# An antibody Fv against a BrnT family toxin

The target is a BrnT family toxin from an Acidobacteriota bacterium, possibly a single domain of it: MFRWDESKREKVIAEHGVDFAGIEDVFDDPFGVYYDDFNHSGEEMRYAVIGKTARYGLVILIFSAQGEEIRFITARRAEKWMVKKYERQRKRY

The starting binder is an antibody Fv: VH: QVQLVQSGAEVKKPGASVKVSCKASGYNLELYNIHWVRQAPGQGLEWMGWIKMLTRLTNFAQIFQGRVTLTRDTSISTAYMDLNRLKSDDTAVYYCARTSLLQNSEAAYAMDVWGAGTTVTVSS VL: DIQMTQSPSSLSASVGDRVTITCQASQDISNYLNWYQQQPGKAPKLLIYDMSNLYTGVPSRFSGSGSGTDFTFTISSLQPEDIGTYYCQQYSLKSTFGGGTKLEIK

Co-folded model of the target and the binder:
Amino acid sequence: MFRWDESKREKVIAEHGVDFAGIEDVFDDPFGVYYDDFNHSGEEMRYAVIGKTARYGLVILIFSAQGEEIRFITARRAEKWMVKKYERQRKRY
Amino acid sequence: QVQLVQSGAEVKKPGASVKVSCKASGYNLELYNIHWVRQAPGQGLEWMGWIKMLTRLTNFAQIFQGRVTLTRDTSISTAYMDLNRLKSDDTAVYYCARTSLLQNSEAAYAMDVWGAGTTVTVSS
Amino acid sequence: DIQMTQSPSSLSASVGDRVTITCQASQDISNYLNWYQQQPGKAPKLLIYDMSNLYTGVPSRFSGSGSGTDFTFTISSLQPEDIGTYYCQQYSLKSTFGGGTKLEIK
């Protein structure tokens, strides 16, 4: 189950040009690269995925996961170093 | 503390199906993939497939395509392996094992925790 | 699917001996190879990941090396508790184990 704050969705569209509703397919990428979000020190564990989307190409999505729910926190198109990490993952296959 | 607990032994007839469960405890299952590996008596390890617990994405060894189904229920931290059209040469111990989803974990993509195995016997 | 050829299939050695086991991949797998030990009646356990990295808690007498298609696992000085069967494993979207090497103590 994917969830997000609608006001945050609008902010991410305005600031990054990425719509949360258009990137759910990032989780269908078998080559997706996942990390702990080490920079977050809050009550909720945050993770990152770098993966391909049909609408935007390669993106990074910051999310939290609890049970069946995945909550989108922020997203943007992948930077050069993220593309490199993704390409290393693909080379394993 | 960290463990994978598998369902008990099964005895089946040829043509039947079996469903083996693998329950995670002591860690967040969604951050891992679950692999299924079987071992026939006196034989080596044979990889069957994996399921990504976060998304349900699956992949299988070619020889199991069309016979094996991998599912999960994250509300009870459990993965399932379903094998249909059983034959006598499916008699084996079936293991579940985890690999990390997270690239920055130690030994990412290695099977660091294994279940104790589930014996499935297929006999007429 | 990638084939893994492991040799020897069985091996008998004395305590203190240097033991060497090899795996050959049917294609270049870079360093994406793990080594496992399975003692009789038990599930496998991880020894070495990504060709040469010793897993936490594994004794330093175990080591791995190689590259591409040819991989070597070494026990520098065999101990009685090292009895069991050893498996290499390549990993990709799909995975393949070698056929195993059964190690016995003389």
């Amino acid at each position: 189950m994917f969830r997000w704050d609608e006001s945050k969705r609008e902010k991410v569209i305005a600031e990054h040009g990425v719509d949360f509703a258009g990137i759910e397919d990032v989780f269908d990428d078998p080559f997706g690269v996942y990390y702990d979000d080490f920079n977050h020190s809050g009550e909720e564990m945050r993770y990152a995925v770098i993966g391909k989307t049909a609408r935007y190409g390669l993106v990074i999505l910051i999310f939290s996961a609890q049970g069946e729910e995945i909550r989108f926190i922020t997203a943007r198109r992948a930077e050069k170093w993220m593309v490199k990490k993704y390409e290393r993952q693909r080379k394993r296959y | 503390q960290v463990q994978l607990v598998q369902s008990g032994a099964e005895v089946k007839k040829p043509g039947a199906s079996v469903k083996v469960s693998c329950k995670a405890s002591g860690y967040n299952l969604e951050l891992y993939n679950i692999h299924w590996v079987r071992q026939a008596p006196g034989q080596g390890l044979e990889w069957m497939g994996w399921i990504k617990m976060l998304t349900r994405l699956t992949n299988f060894a070619q020889i199991f395509q069309g016979r094996v189904t991998l599912t999960r229920d994250t509300s009870i931290s459990t993965a399932y392996m379903d094998l249909n059209r059983l034959k006598s040469d499916d008699t084996a111990v079936y293991y579940c094992a985890r690999t990390s989803l997270l690239q920055n974990s130690e030994a990412a993509y290695a099977m660091d925790v294994w279940g104790a195995g589930t014996t499935v016997t297929v006999s007429s | 699917d990638i084939q893994m050829t492991q040799s020897p299939s069985s091996l008998s050695a004395s305590v203190g001996d240097r033991v060497t086991i090899t795996c050959q991949a049917s294609q270049d797998i870079s360093n994406y190879l793990n080594w496992y030990q399975q003692q009789p009646g038990k599930a496998p356990k991880l020894l070495i990941y990504d060709m040469s990295n010793l897993y936490t808690g594994v004794p330093s007498r175990f080591s791995g090396s190689g590259s591409g298609t040819d991989f070597t696992f070494t026990i520098s000085s065999l101990q009685p508790e090292d009895i069991g069967t050893y498996y290499c494993q390549q990993y990709s979207l799909k995975s393949t184990f070698g056929g195993g090497t059964k190690l016995e103590i003389k």

The site spans strands, loops and helices. Heavy Leu54 lies against the target's Phe27, Tyr34, Phe63 and Ile70, and heavy Leu31 against Tyr47. CDR-H3 follows the strand from Val33 to Asp36, with a backbone hydrogen bond between heavy Gln103 and Tyr34. Heavy Tyr109 and the light chain meet the target's end, around Gln89, Arg92 and Tyr93.

Numbering is sequential along each chain, not by an antibody scheme. Binder residues are labelled heavy or light; all others belong to the target. Structures and outcomes are computed, so a prediction rather than an experiment judges each candidate. Each is built on, and compared with, the incumbent, the best design so far.

## The central strand and CDR-H2

The first candidate changes heavy leucine 102 to tryptophan, heavy tyrosine 109 to glutamate, light tyrosine 32 to glutamine and light leucine 93 to isoleucine. It scores far below the starting design. No reliable complex emerges, so the cause is uncertain, though the edits add bulk against Tyr34, Tyr35 and Asp36 and remove both rings that rest on Arg92.

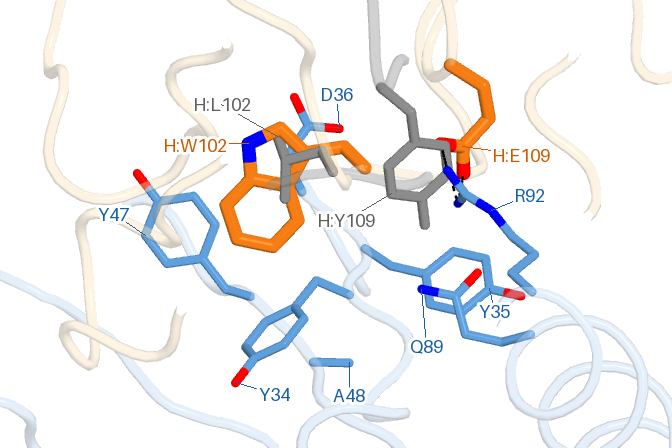
Heavy leucine 102 to tryptophan and tyrosine 109 to glutamate near Tyr34, Tyr35 and Arg92, with old side chains gray, new ones orange and target residues blue. Dashes in these pictures mark polar contacts in a single prediction; the text goes by what most predictions agree on, which may be fewer bonds.

Changing heavy leucine 31 to aspartate and heavy leucine 54 to proline is predicted to diminish binding sharply. Again the model cannot place the binder with confidence. A charge beside Tyr47 and a short, rigid residue at the Phe27 pocket could each spoil hydrophobic packing.

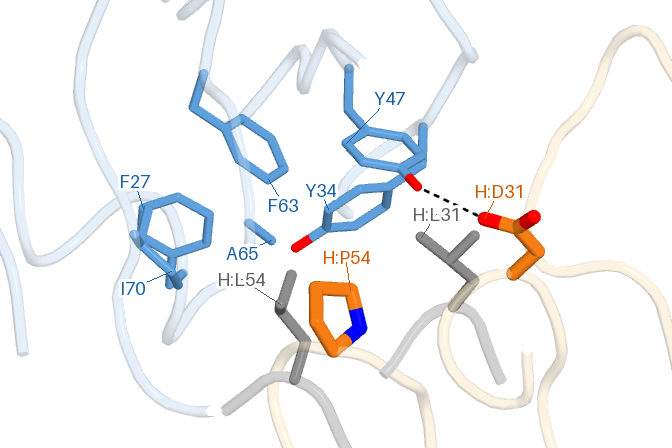
Heavy leucine 54 to proline and leucine 31 to aspartate, with Phe27, Tyr47, Phe63 and Ile70.

Heavy lysine 52 to arginine, in CDR-H2, is predicted to boost binding greatly. The lysine only grazes Pro30 and Tyr34, whereas the arginine hydrogen-bonds to the Pro30 backbone, plausibly because its longer side chain and several donors reach the carbonyl more easily. Light Leu93 also gains contact with Pro30, while heavy Thr74 loses its bond to Glu68. This candidate becomes the incumbent.

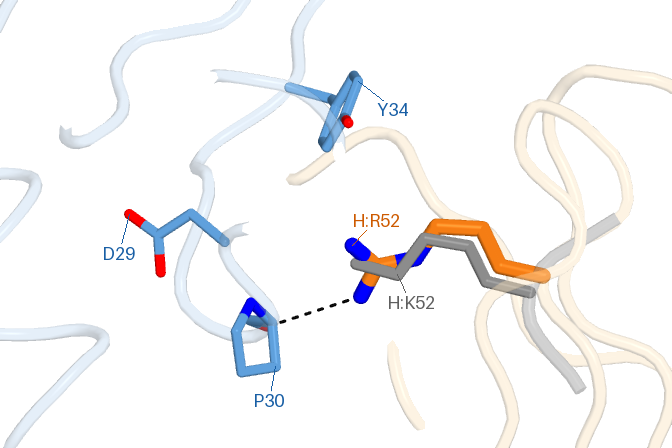
Heavy lysine 52 to arginine beside Asp29, Pro30 and Tyr34.

The next candidate combines heavy leucine 31 to isoleucine, heavy arginine 56 to lysine, heavy leucine 102 to methionine and light leucine 93 to phenylalanine. It is far inferior by the score. Heavy 31 and 102 keep their partners, and heavy 56 has none before or after. The visible loss is at light 93, where leucine touches Pro30, Phe31 and Tyr93 but the larger ring finds no lasting contact, making it the likeliest cause.

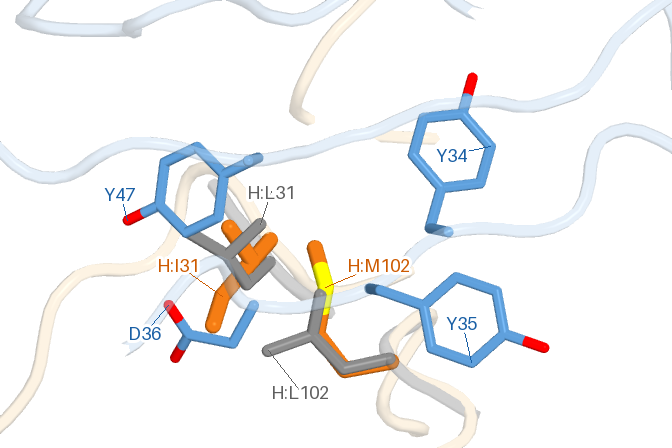
Heavy leucine 102 to methionine and leucine 31 to isoleucine, with Tyr34, Tyr35, Asp36 and Tyr47.

## Around Tyr34 and Tyr47

Heavy leucine 101 to valine scores level with the incumbent, which stays. The smaller hydrophobic side chain still rests on Tyr34. Heavy Leu31 replaces heavy Leu54 against that ring, and heavy Arg52 loses its Pro30 bond without evident cost, so that bond may not be arginine's whole benefit.

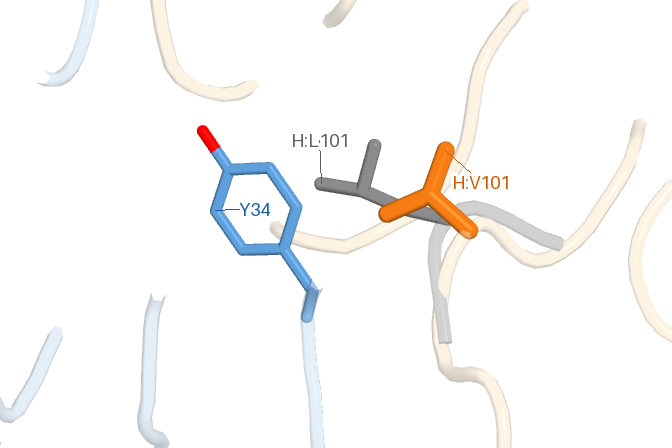
Heavy leucine 101 to valine against Tyr34.

With heavy leucine 31 to tyrosine and heavy arginine 56 to glutamine, the score falls far below the incumbent's. The tyrosine still meets Tyr47, and heavy 56 remains unengaged. Heavy Glu30 loses a bond to the Gly67 backbone and light Leu93 leaves Pro30, but new contacts form with Asp28, Asp29 and Glu68. This exchange does not explain so large a drop.

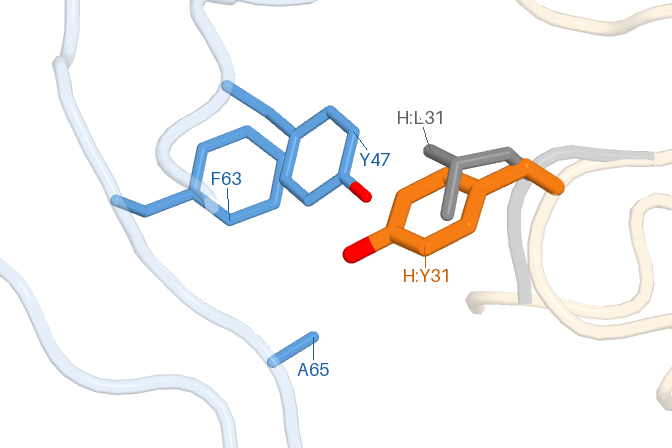
Heavy leucine 31 to tyrosine among Tyr47, Phe63 and Ala65.

Heavy leucine 54 to tyrosine, heavy threonine 55 to leucine, heavy leucine 101 to lysine and light leucine 93 to tryptophan together are predicted to diminish binding severely. No dependable pose results. Three edits enlarge side chains already touching the target, and the fourth puts a charge against Tyr34; any could be responsible.

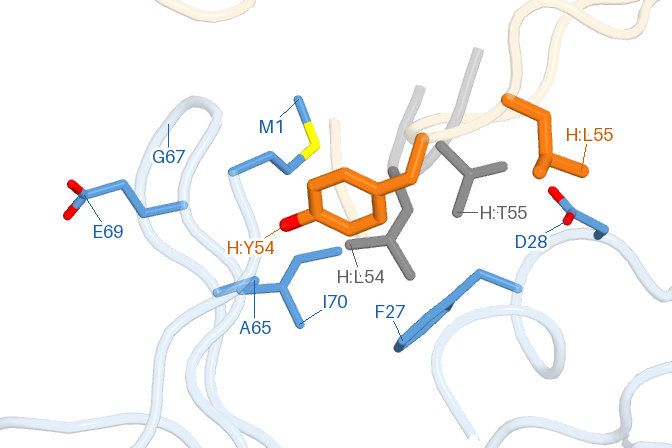
Heavy leucine 54 to tyrosine and threonine 55 to leucine, laid onto the earlier pose near Phe27, Asp28 and Ile70.

Another candidate joins heavy leucine 54 to tyrosine with heavy leucine 102 to arginine, light tyrosine 91 to tryptophan and light leucine 93 to asparagine. It too scores far lower, and its placement is unresolved. Tyrosine may overfill the Phe27 pocket, but two other packing leucines turn polar at the same time.

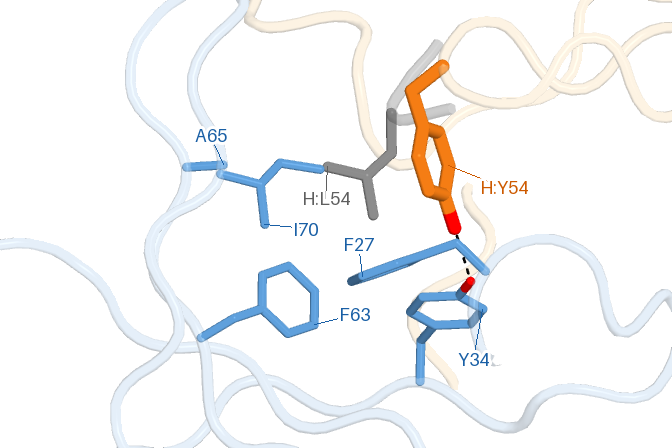
Heavy leucine 54 to tyrosine with Phe27, Tyr34, Phe63 and Ile70.

On its own, heavy leucine 101 to asparagine is far inferior by the score. The amide only brushes Tyr34, and heavy Glu30 loses its Gly67 bond. Since the smaller valine is tolerated, the position appears to need a nonpolar surface more than a particular length.

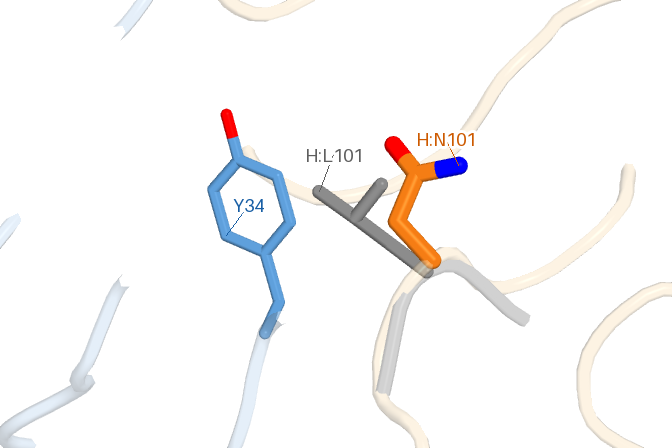
Heavy leucine 101 to asparagine beside Tyr34.

Combining heavy leucine 101 to asparagine with heavy glutamate 30 to proline, heavy leucine 57 to threonine and light tyrosine 32 to glutamine scores below the incumbent, though less severely. Contact with Tyr34 is again faint at heavy 101, and heavy Thr57 gives up leucine's hold on Pro30. Light Gln32 stays on Arg92. Heavy Pro30 trades the Gly67 bond for packing against Tyr47 and Ala65, which may offset some of the loss.

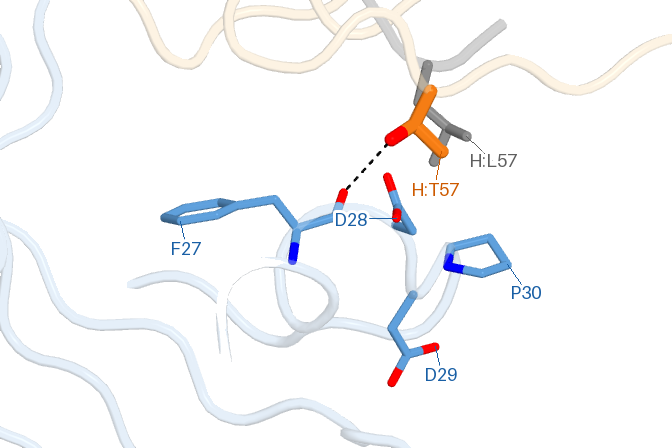
Heavy leucine 57 to threonine along the target's Phe27, Asp28, Asp29 and Pro30.

## The light chain and Arg92

Light serine 92 to leucine is predicted to diminish binding. Serine makes little contact, while leucine reaches the target's Lys91 and Arg92, but neighbouring light Leu93 comes off Pro30. The added bulk seems to shift CDR-L3, exchanging a hydrophobic contact for less useful ones with flexible, charged residues.

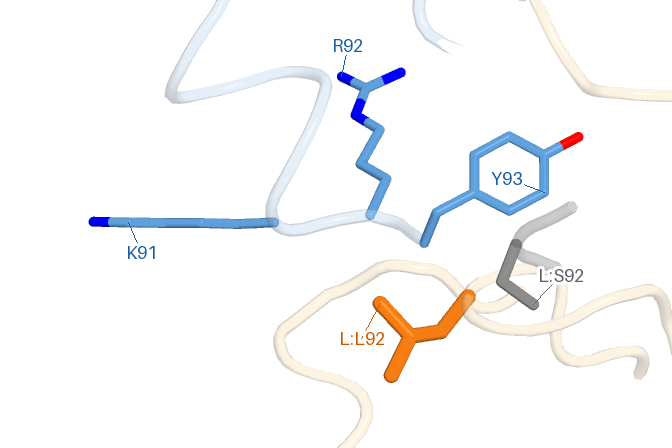
Light serine 92 to leucine facing the target's Lys91, Arg92 and Tyr93.

The pair heavy threonine 55 to serine and light tyrosine 91 to aspartate is superior by the score and becomes the incumbent. The tyrosine hardly reaches Arg92, whereas aspartate forms a salt bridge with it. Serine keeps the Phe27 contact, and heavy Glu30 and heavy Leu31 gain packing on Ala65 and Tyr34, respectively. Charge pairing is an attractive explanation, but neither edit is tested alone.

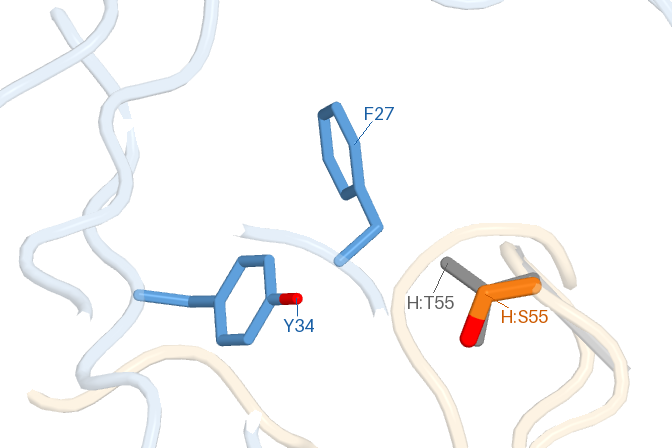
Heavy threonine 55 to serine with Phe27 and Tyr34.

Heavy tyrosine 109 to serine, light aspartate 91 to tyrosine, light leucine 93 to isoleucine and light lysine 94 to tyrosine jointly score far below the new incumbent. Light 91 trades its salt bridge for simple packing, and heavy 109 loses its Gln89 bond and most of its contact with Arg92. Light Ile93 leaves Pro30, Phe31 and Tyr93, while light 94 stays clear of the target. These losses probably add up.

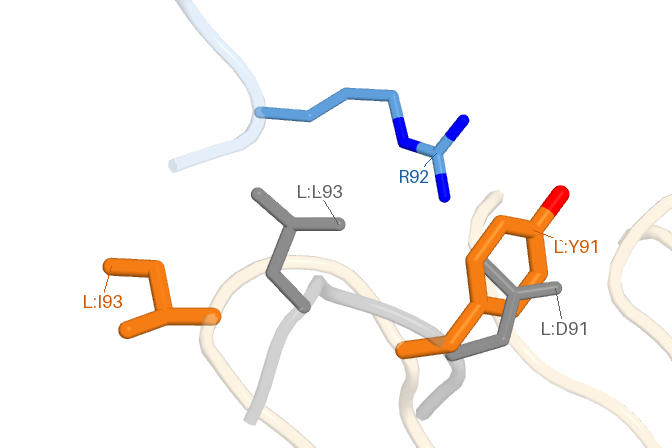
Light leucine 93 to isoleucine and aspartate 91 to tyrosine near Arg92, with the old binder laid onto the new pose.

Heavy tyrosine 109 to histidine leaves predicted binding essentially unchanged and is not adopted. The Gln89 hydrogen bond disappears, but the smaller ring still lies on Arg92, suggesting that tyrosine's hydroxyl is dispensable.

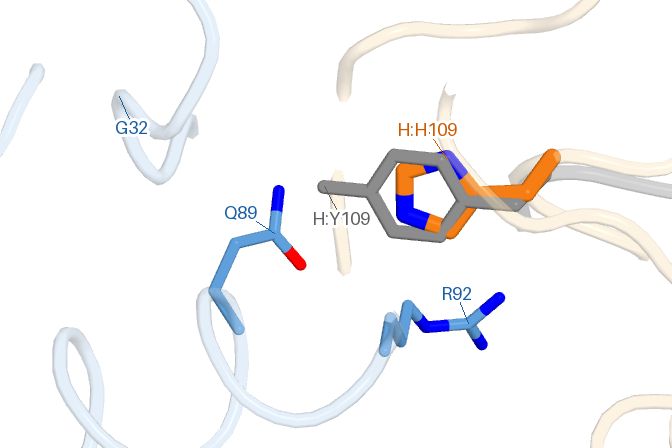
Heavy tyrosine 109 to histidine with Gly32, Gln89 and Arg92.

A candidate with heavy leucine 102 to phenylalanine, heavy tyrosine 109 to glutamine, light tyrosine 32 to leucine and light lysine 94 to leucine is inferior by the score. Heavy Phe102 keeps leucine's partners, and light Leu94 only skims Tyr93. Heavy Gln109 loses the Gln89 bond, but so does the tolerated histidine. Both tyrosine replacements still touch Arg92, so the cost may lie in losing aromatic faces suited to its positive charge.

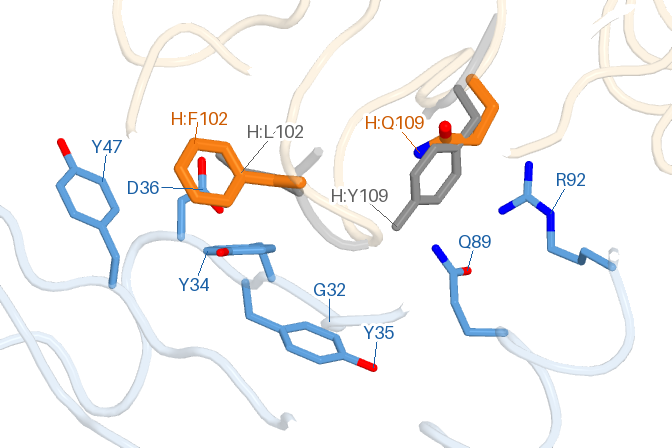
Heavy leucine 102 to phenylalanine and tyrosine 109 to glutamine, with Tyr34, Tyr35, Tyr47, Gln89 and Arg92.

## The Phe27 pocket and its rim

Heavy leucine 54 to histidine, heavy serine 55 to methionine, heavy leucine 57 to tyrosine and light aspartate 91 to glycine are predicted to diminish binding greatly. Histidine hydrogen-bonds to Tyr34 but no longer packs against Phe63 and Ile70, and glycine abolishes the Arg92 salt bridge. Methionine's added contact with Phe2 and tyrosine's retained one with Pro30 apparently cannot compensate.

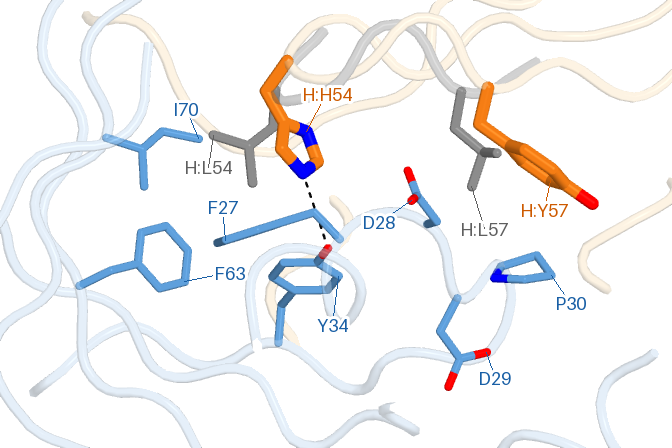
Heavy leucine 54 to histidine and leucine 57 to tyrosine, with Phe27, Pro30, Tyr34, Phe63 and Ile70.

Changing heavy leucine 57 to glutamate, heavy leucine 101 to isoleucine, light asparagine 31 to aspartate and light aspartate 91 to leucine scores far below the incumbent. Glutamate loosens the contact with Pro30 and sits near Asp28 and Asp29, where repulsion is plausible. The Arg92 salt bridge and heavy Arg52's Pro30 bond also go. Isoleucine still covers Tyr34, and light 31 remains out of contact.

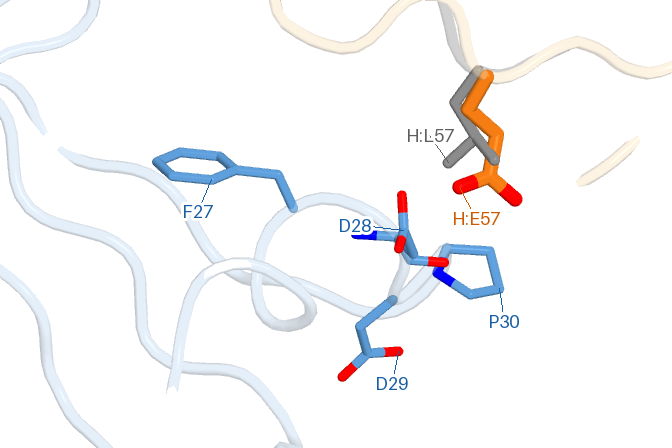
Heavy leucine 57 to glutamate beside Phe27, Asp28, Asp29 and Pro30.

Heavy glutamate 30 to leucine, heavy leucine 54 to isoleucine, heavy arginine 56 to aspartate and light serine 92 to glycine are predicted to boost binding, and all are carried forward. Heavy 30 moves from Ala65 to Glu68 and Ile70, while heavy Ile54 releases Tyr34 but keeps Phe27, Phe63 and Ile70. Heavy 56 gives up a salt bridge it has by now formed with Glu68, and light Gly92 makes little contact. Heavy Asn28 gains a bond to the Ala65 backbone, and heavy Arg52 shifts its bond from Pro30 to Phe27. Fuller hydrophobic cover of Ile70 may explain the gain, though no edit is isolated.

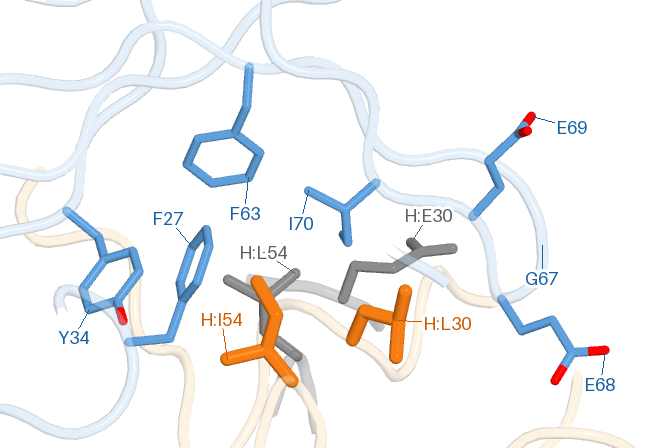
Heavy leucine 54 to isoleucine and glutamate 30 to leucine, with Phe27, Phe63, Glu68 and Ile70.

## What the target asks of a binder

This last candidate is the best overall, scoring far above the start with a confidently modelled interface: VH: QVQLVQSGAEVKKPGASVKVSCKASGYNLLLYNIHWVRQAPGQGLEWMGWIRMISDLTNFAQIFQGRVTLTRDTSISTAYMDLNRLKSDDTAVYYCARTSLLQNSEAAYAMDVWGAGTTVTVSS VL: DIQMTQSPSSLSASVGDRVTITCQASQDISNYLNWYQQQPGKAPKLLIYDMSNLYTGVPSRFSGSGSGTDFTFTISSLQPEDIGTYYCQQDGLKSTFGGGTKLEIK

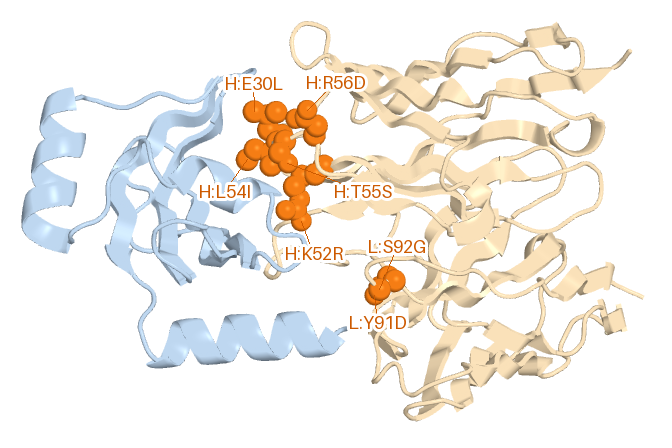
The final complex, with the target pale blue, the binder pale orange and side chains that differ from the start as orange spheres.

The predictions favor aliphatic side chains over the target's aromatic face: leucine or isoleucine at heavy 54 for Phe27, Phe63 and Ile70, leucine or valine at heavy 101 for Tyr34, and leucines at heavy 30, 31, 57 and 102 and light 93. Heavy Gln103 pairs with the Tyr34 backbone in both the starting and final models.

The clearest single gain is arginine at heavy 52, which ends up bonded to the backbone of Phe27 and Asp29, near a small heavy Ser55 that bonds to Phe27 and Asp28. Arg92 appears best served by aspartate at light 91 and rings at heavy 109 and light 32.

The predictions disfavor asparagine at heavy 101 and leucine at light 92. On weaker evidence, from combined edits, they also disfavor large rings at heavy 31, heavy 54 and light 93, an acid at heavy 57 beside the target's aspartates, and loss of the Arg92 salt bridge.